An arginine on an exposed strand marks this site on dihydropteroate synthase, an enzyme of folate synthesis, here from Bacillaceae. The binder is an 89-residue minibinder. Nothing here is measured in a lab: every structure and outcome is a computed prediction.

Target sequence: MIILDPGIGFAKTAKQNLEVMNQLEQIKSLDYPVLLGTSRKRFIGQVLGTEVDERMEGTGATVCLGITKGCEIVRVHDVLPISRMAKMMDAMLQIGDQ

Starting binder sequence: QLEKIRYFKAKSKEEAIEIIKKLILELADDDPELYKYLKIIAENFTDDEGFVLRYGGRIFAIESVNDKDNGRLIFIVNGKERAIVRYEN

Here is the predicted structure of the unmutated complex.
């Protein structure tokens, strides 16, 4: 089984990480599962002006965007809150697909 | 009548991971693709990050919480804790 990881944060500027987030459909078009690892990363703090323990909401925003673009797996610190965000996102998207 | 949270005790994080893998196998019994996803997730834990998987209209998650001398793995389905495995570091 092959799982693709876009490499958010690795050797990238904040602008480059934001660009990767906007291009997730292109990665997903390869038809492999995508794992998104954005949790509490520096680019979130650079956008929000927050420290690592204040990045959960920004993490959630990146996860929700990734879900709309087809990402199946996320690696996060704040698992229960993010899983609830994912559940809510899937409920909204499922209605749209009917 | 409601499904209750299952509690387990392990002597190490490695044993706790094996317990979670067994629970995952029980849940994915009729779906070998789900099992493959959850197995890869369980094998790739780090000390302070867990995973969320979107699959088949359900949300599966495994949380890793690590305290000074102990920790726990928490198996979550559709936003509800289903199993907690406590272990010593």
């Amino acid at each position: 089984m092959i799982i693709l990881d876009p490499g958010i944060g690795f050797a990238k500027t904040a602008k480059q990480n934001l660009e990767v987030m906007n291009q997730l459909e292109q990665i997903k078009s390869l038809d492999y599962p995508v794992l998104l690892g954005t949790s509490r990363k520096r680019f979130i703090g650079q956008v929000l002006g927050t420290e690592v323990d204040e990045r959960m909401e920004g993490t959630g925003a990146t996860v929700c965007l990734g879900i709309t673009k087809g990402c199946e797996i996320v690696r996060v610190h704040d698992v229960l809150p993010i899983s609830r965000m994912a559940k809510m996102m899937d409920a909204m998207l499922q209605i749209g697909d009917q | 009548q409601l499904e209750k949270i299952r509690y387990f005790k392990a002597k190490s994080k490695e044993e706790a991971i094996e317990i979670i893998k067994k629970l995952i196998l029980e849940l994915a019994d009729d779906d070998p693709e789900l099992y493959k996803y959850l197995k890869i997730i369980a094998e790739n834990f780090t000390d302070d990050e867990g995973f969320v998987l979107r699959y088949g209209g359900r949300i599966f998650a495994i949380e890793s919480v690590n305290d000074k001398d102990n920790g726990r793995l928490i198996f979550i389905v559709n936003g509800k804790e289903r199993a907690i495995v406590r272990y010593e570091n």

That arginine is the target's R75. The binder's second strand pairs with the target backbone from E72 to V76, its second helix covers the target's M1, I3 and P33, and its third and fourth strands face the target's V79 to K87. Each design makes replacements in the template, the best binder so far, and is compared with it.

## Design 1

Binder G50 makes a backbone hydrogen bond with target V76, and I59 rests on target S83, A86 and K87. What do G50→M and I59→F do together?

Result: Predicted binding is much weaker, and the model cannot place the binder reliably. Either larger side chain may crowd the interface.

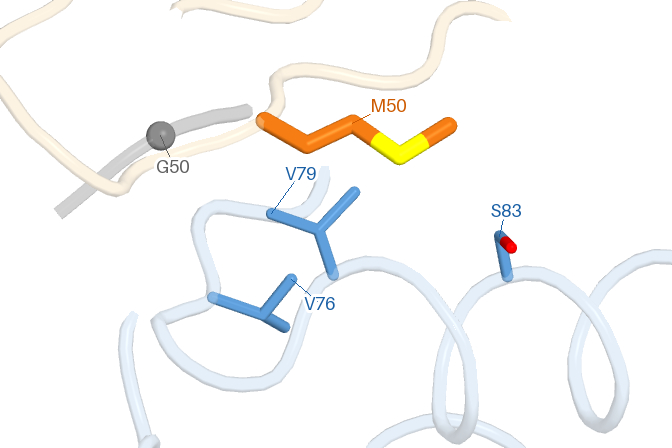
G50→M near target V76, V79 and S83, with the old side chain gray, the new one orange and target residues blue. Throughout, dashed lines are the polar contacts of just the one model drawn; the text goes by what most predictions agree on, which may be fewer bonds.

## Design 2

L53, on the binder's pairing strand, lies against target I73. How does L53→K fare?

Result: It comes out behind in the prediction. Lysine still reaches I73, but a charged side chain probably suits this hydrophobic neighbor less well.

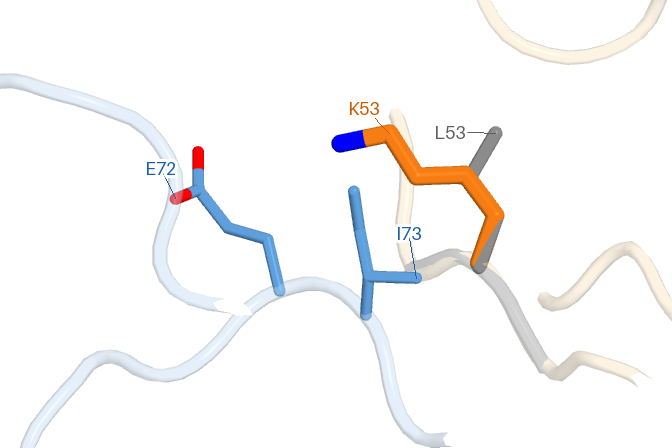
L53→K beside target E72 and I73.

## Design 3

N44, in the binder's second helix, has no lasting contact with the target. What follows from N44→Q?

Result: Predicted binding is essentially unchanged. The longer amide only grazes target R75, apparently too lightly to matter.

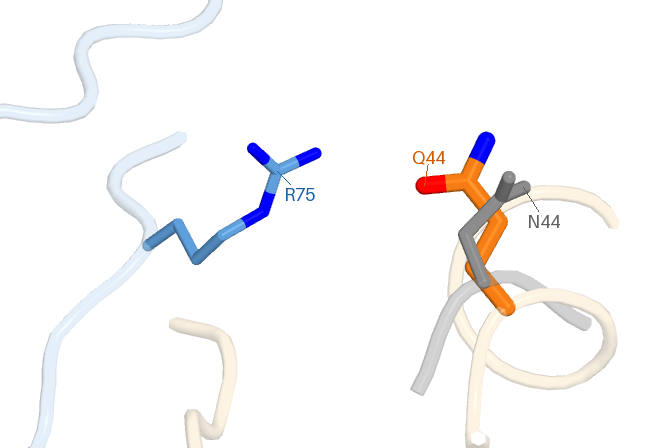
N44→Q near target R75.

## Design 4

Binder G50 bonds to target V76 through its backbone alone. What is the effect of G50→L?

Result: This design is expected to be a much weaker binder. Leucine keeps the hydrogen bond and meets target V79, while binder E49 loses target V76. The strand probably needs glycine's small size or flexibility here, which could also explain design 1.

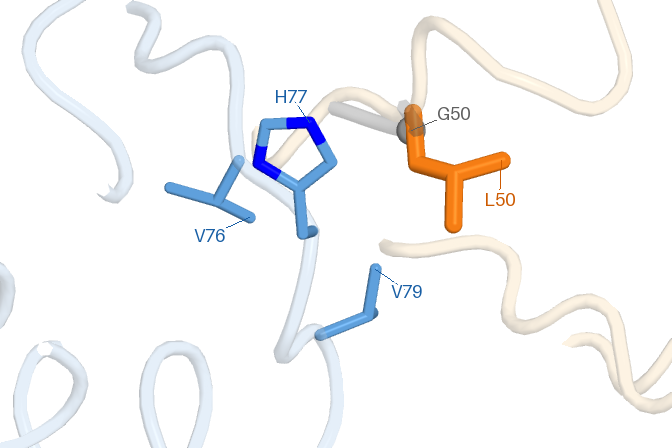
G50→L among target V76, H77 and V79.

## Design 5

Binder T46 makes no regular target contact, while N78 touches target K87 and hydrogen-bonds to it through the backbone. What happens with T46→E and N78→Y?

Result: The pair is predicted to destabilize the complex. Neither new residue engages the target, and binder E49 and I59 lose target V76 and S83, respectively. The lost K87 contact may contribute, but the two replacements cannot be separated.

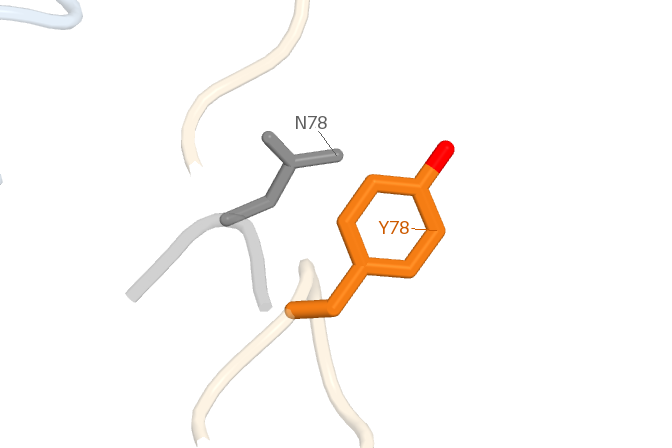
N78→Y, with the old binder laid onto the new pose and no target residue close enough to draw.

## Design 6

Binder V52 pairs with the backbone of target V74 and touches V74 and S83. Binder R54 lies on target I67, hydrogen-bonds to the C71 and E72 backbones and forms a salt bridge with D90. How do V52→Y and R54→F perform?

Result: They come out far behind in the prediction, with no dependable binding arrangement. Tyrosine may not fit valine's space, and phenylalanine cannot supply arginine's side-chain hydrogen bonds or charge.

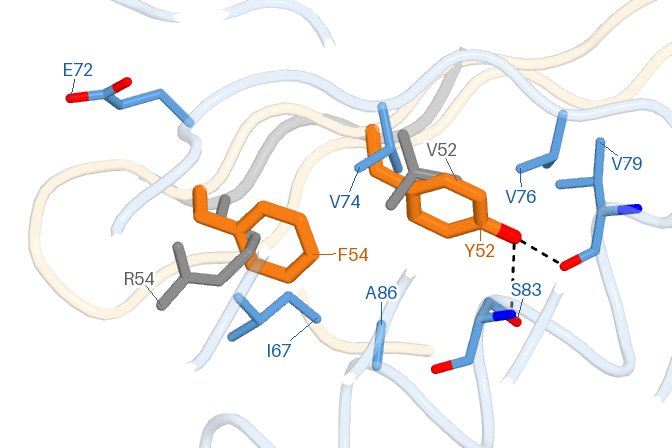
V52→Y and R54→F with target I67, E72, V74, V76, V79, S83 and A86.

## Design 7

Binder E49 lies along target R75, V76 and H77, and binder I76 touches target L80. What comes of E49→D with I76→W?

Result: The predicted complex is about as stable as before. Aspartate gains a salt bridge with R75 but loses V76, perhaps an even trade. Tryptophan keeps the L80 contact.

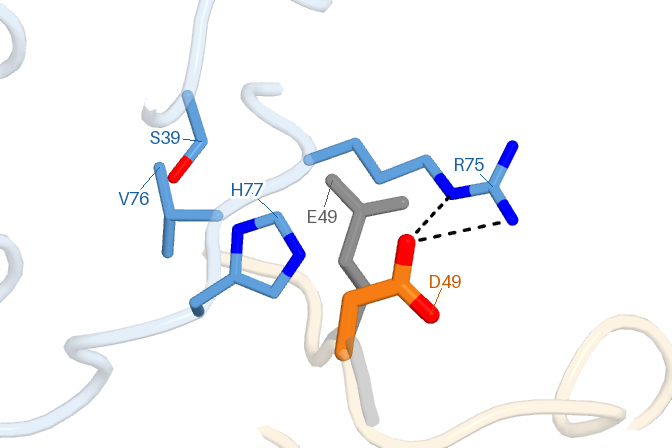
E49→D with target S39, R75, V76 and H77.

## Design 8

Binder T46 stays clear of the target, while E49 spans target R75 to H77. What about T46→K with E49→D?

Result: The prediction is level with the template. Lysine finds no partner, aspartate keeps only R75, now with a salt bridge, and binder Y37 gains a hydrogen bond to target E72. The new polar contacts may merely offset the lost packing.

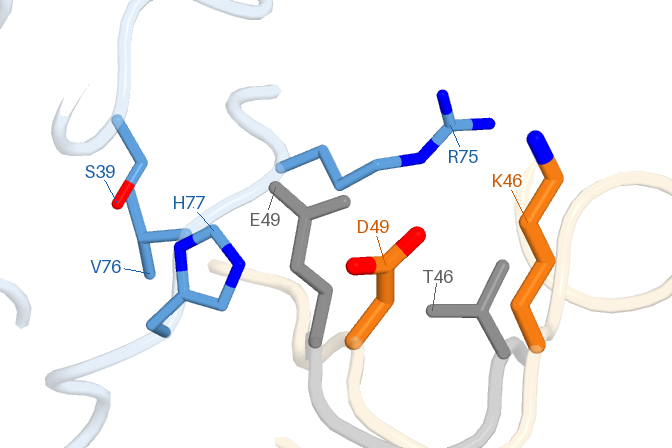
E49→D and T46→K, with target S39, R75, V76 and H77.

## Design 9

I59, on the binder's third strand, sits against target S83, A86 and K87. What does I59→V change?

Result: Predicted binding is stronger, and this design becomes the template. Valine keeps all three contacts, while binder Y37 gains target E72 and binder I40 gains target P33 and I73. The smaller branched side chain may let the whole binder settle more snugly.

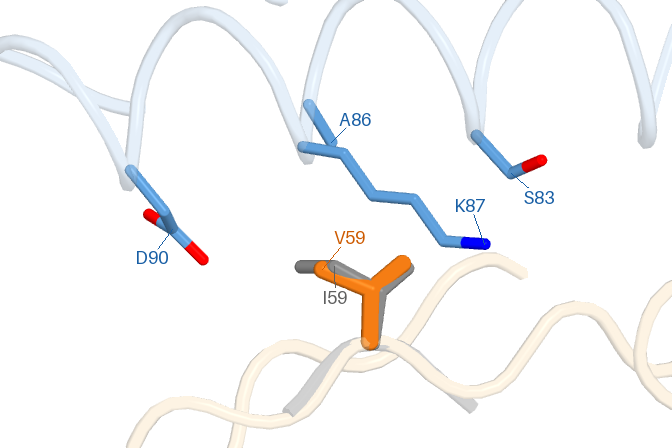
I59→V facing target S83, A86, K87 and D90.

## Design 10

In this template, binder L53 just brushes target E72 and I73, and A61 brushes target V79 and S83. How do L53→V and A61→Y fare?

Result: A weaker binder is expected. Valine only grazes E72, and tyrosine presses on target V79, L80 and S83, while binder V52 loses its packing with target V74. The ring may wedge the partners apart, though the shorter residue at 53 could also contribute.

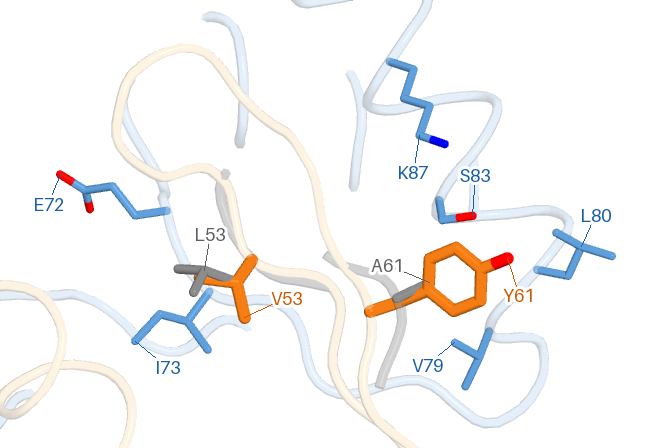
A61→Y and L53→V with target E72, I73, V79, L80, S83 and K87.

## Design 11

Binder A61 lightly touches target V79 and S83. What does A61→I do alone?

Result: The replacement is predicted to destabilize the complex. Isoleucine meets S83, but binder V52 loses target I82, and binder V59 loses target S83 and A86. As with tyrosine, added bulk seems to displace neighboring contacts.

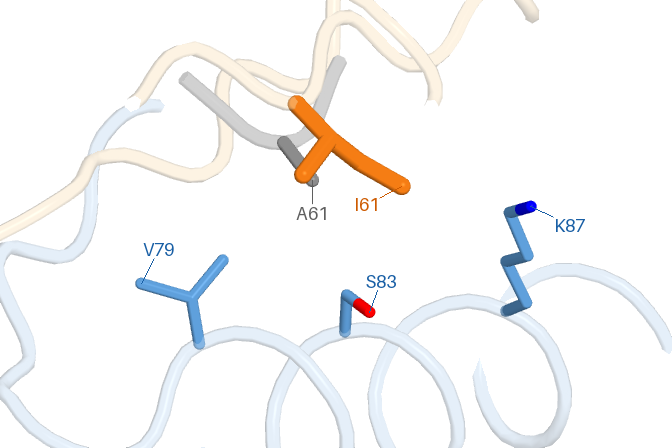
A61→I near target V79, S83 and K87.

## Design 12

Binder E49 contacts target R75, V76 and H77, and F51 covers target L35 and R75. What is the outcome of E49→M with F51→S?

Result: Predicted binding stays about the same. Methionine keeps glutamate's contacts, while serine only skims target V74, R75 and V79. Binder Y37 and I40 lose some packing, but N44 gains a backbone hydrogen bond to R75 and D48 reaches target H77. The aromatic ring appears dispensable.

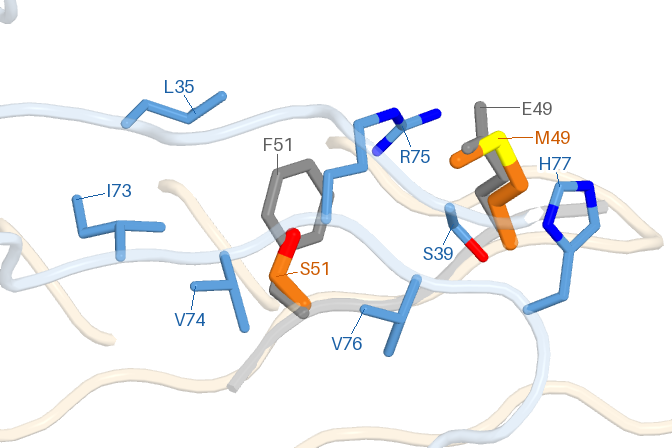
E49→M and F51→S with target L35, S39 and I73 through H77.

## Design 13

Binder F51 rests on target L35 and R75, while N78 has no persistent contact in this template. What do F51→L and N78→E bring?

Result: The design comes out ahead in the prediction and becomes the template. Leucine keeps R75, and glutamate forms a salt bridge with target K87. Binder N44 bonds to R75 and I76 meets target L80, although Y37 and I40 give up some packing. Charge pairing is a plausible reason, but neither replacement is tested alone.

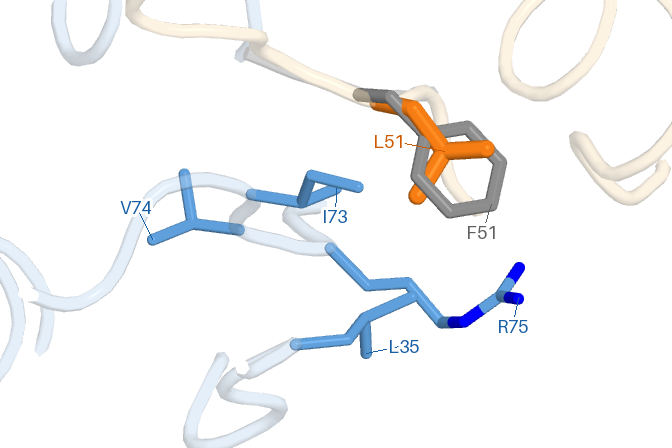
F51→L beside target L35, I73, V74 and R75.

## Design 14

Binder E49 runs along target R75 to H77, and binder G79 makes a backbone hydrogen bond to target R84. How do E49→M and G79→N compare with the template?

Result: Predicted binding is weaker. Methionine keeps the same neighbors, while asparagine trades the R84 bond for contact with target L80. Binder I76 loses L80 and E78 loses its packing on target K87, as the binder's second helix gains target E72 and I73. Either replacement might cause this shift.

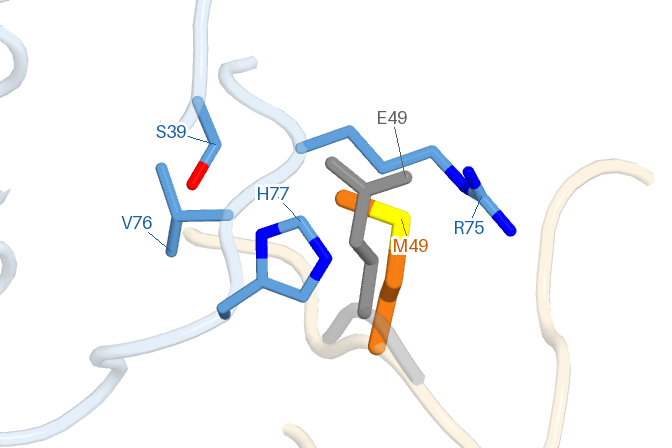
E49→M with target S39, R75, V76 and H77.

## Design 15

Binder V52 pairs with target V74 and touches target S83, while binder I76 lies on target L80. What happens with V52→R and I76→F?

Result: A far weaker binder is expected, and no trustworthy complex emerges. Since tryptophan is tolerated at 76 in design 7, the likelier cause is a long, charged arginine in valine's tight space.

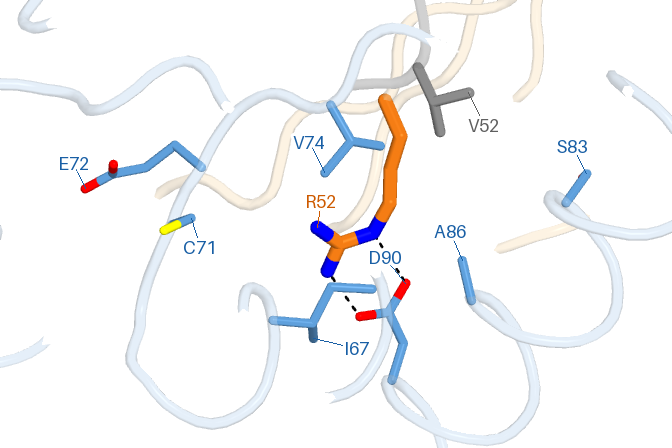
V52→R among target I67, C71, E72, V74, S83, A86 and D90.

## Design 16

Binder E49 touches target R75, V76 and H77. What does E49→M do by itself?

Result: It falls behind the template in the prediction. Local contacts persist, but the shift of design 14 recurs, so it does not require G79→N. An acid near R75 may help position this template, although methionine is tolerated alongside F51→S in design 12.

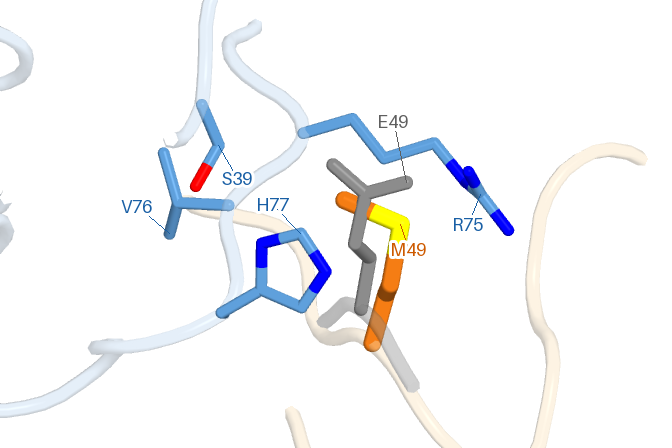
E49→M beside target S39, R75, V76 and H77.

## Design 17

K36, in the binder's second helix, lies against target M1. What is the effect of K36→G?

Result: The prediction shows a destabilized complex. Glycine hardly reaches M1, and binder I76, E78 and G79 lose contacts with target L80, K87 and R84. Glycine removes lysine's long carbon chain and may also loosen the helix.

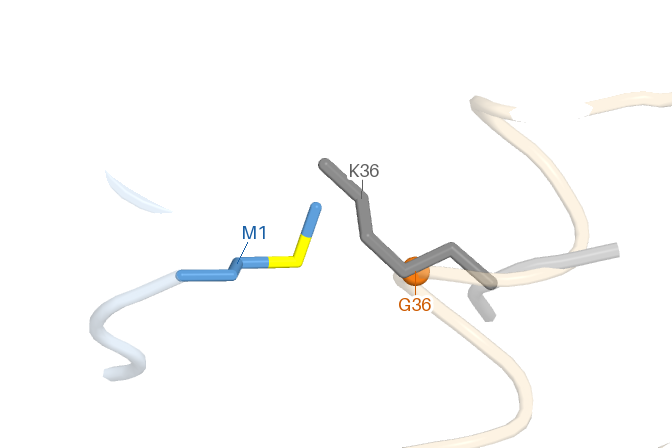
K36→G near target M1.

## Design 18

E63, on the binder's third strand, touches target V79. Does E63→D make a difference?

Result: Predicted binding holds steady. The shorter acid still reaches V79, so the extra length seems unnecessary.

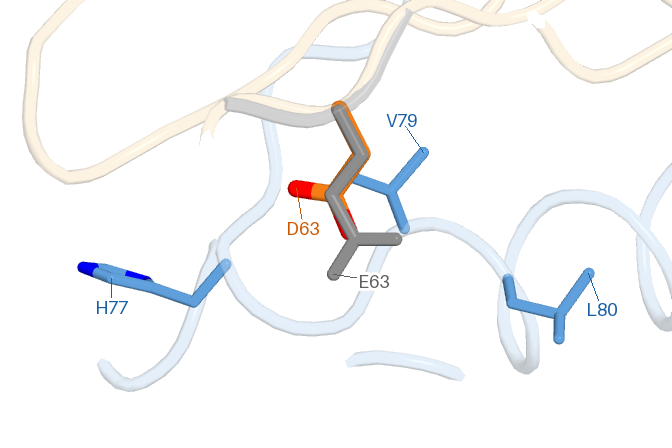
E63→D with target H77, V79 and L80.

## The final binder

The best overall is design 13, which carries I59→V, F51→L and N78→E. It is expected to be a much stronger binder than the start, and its interface is modelled with confidence.

Final binder sequence: QLEKIRYFKAKSKEEAIEIIKKLILELADDDPELYKYLKIIAENFTDDEGLVLRYGGRVFAIESVNDKDNGRLIFIVEGKERAIVRYEN

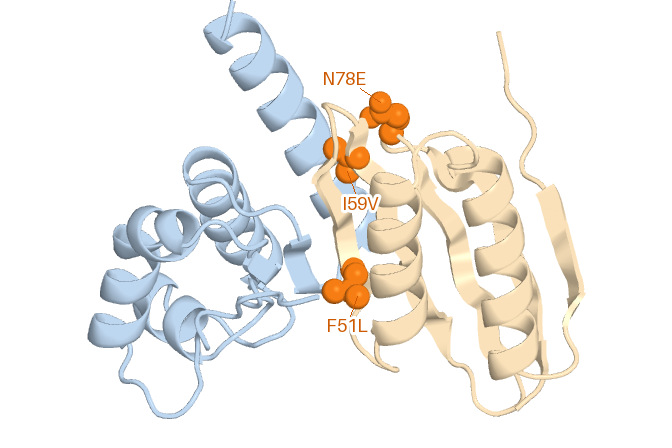
The whole final complex, with the target pale blue, the binder pale orange and side chains that differ from the start as orange spheres.

## What the target wants

The predictions favor a binder strand paired with target E72 to V76, with glycine at binder position 50, a compact valine at 52 and leucine rather than lysine at 53. They also favor keeping binder R54, which reaches the target's C71 backbone and D90, though it is never replaced alone.

Against the target helix, small side chains do best in the predictions: valine at binder 59 and alanine at 61. The favored design also places acids at 49 and 78, facing target R75 and K87, keeps leucine at 51 on R75, and covers target M1 with binder K36, Y37 and I40. Binder positions 44, 63 and 76 appear more forgiving.

The predictions argue against bulk at binder 50, 52 and 61, and against glycine at 36. Here a larger side chain can gain a contact of its own while costing its neighbors theirs.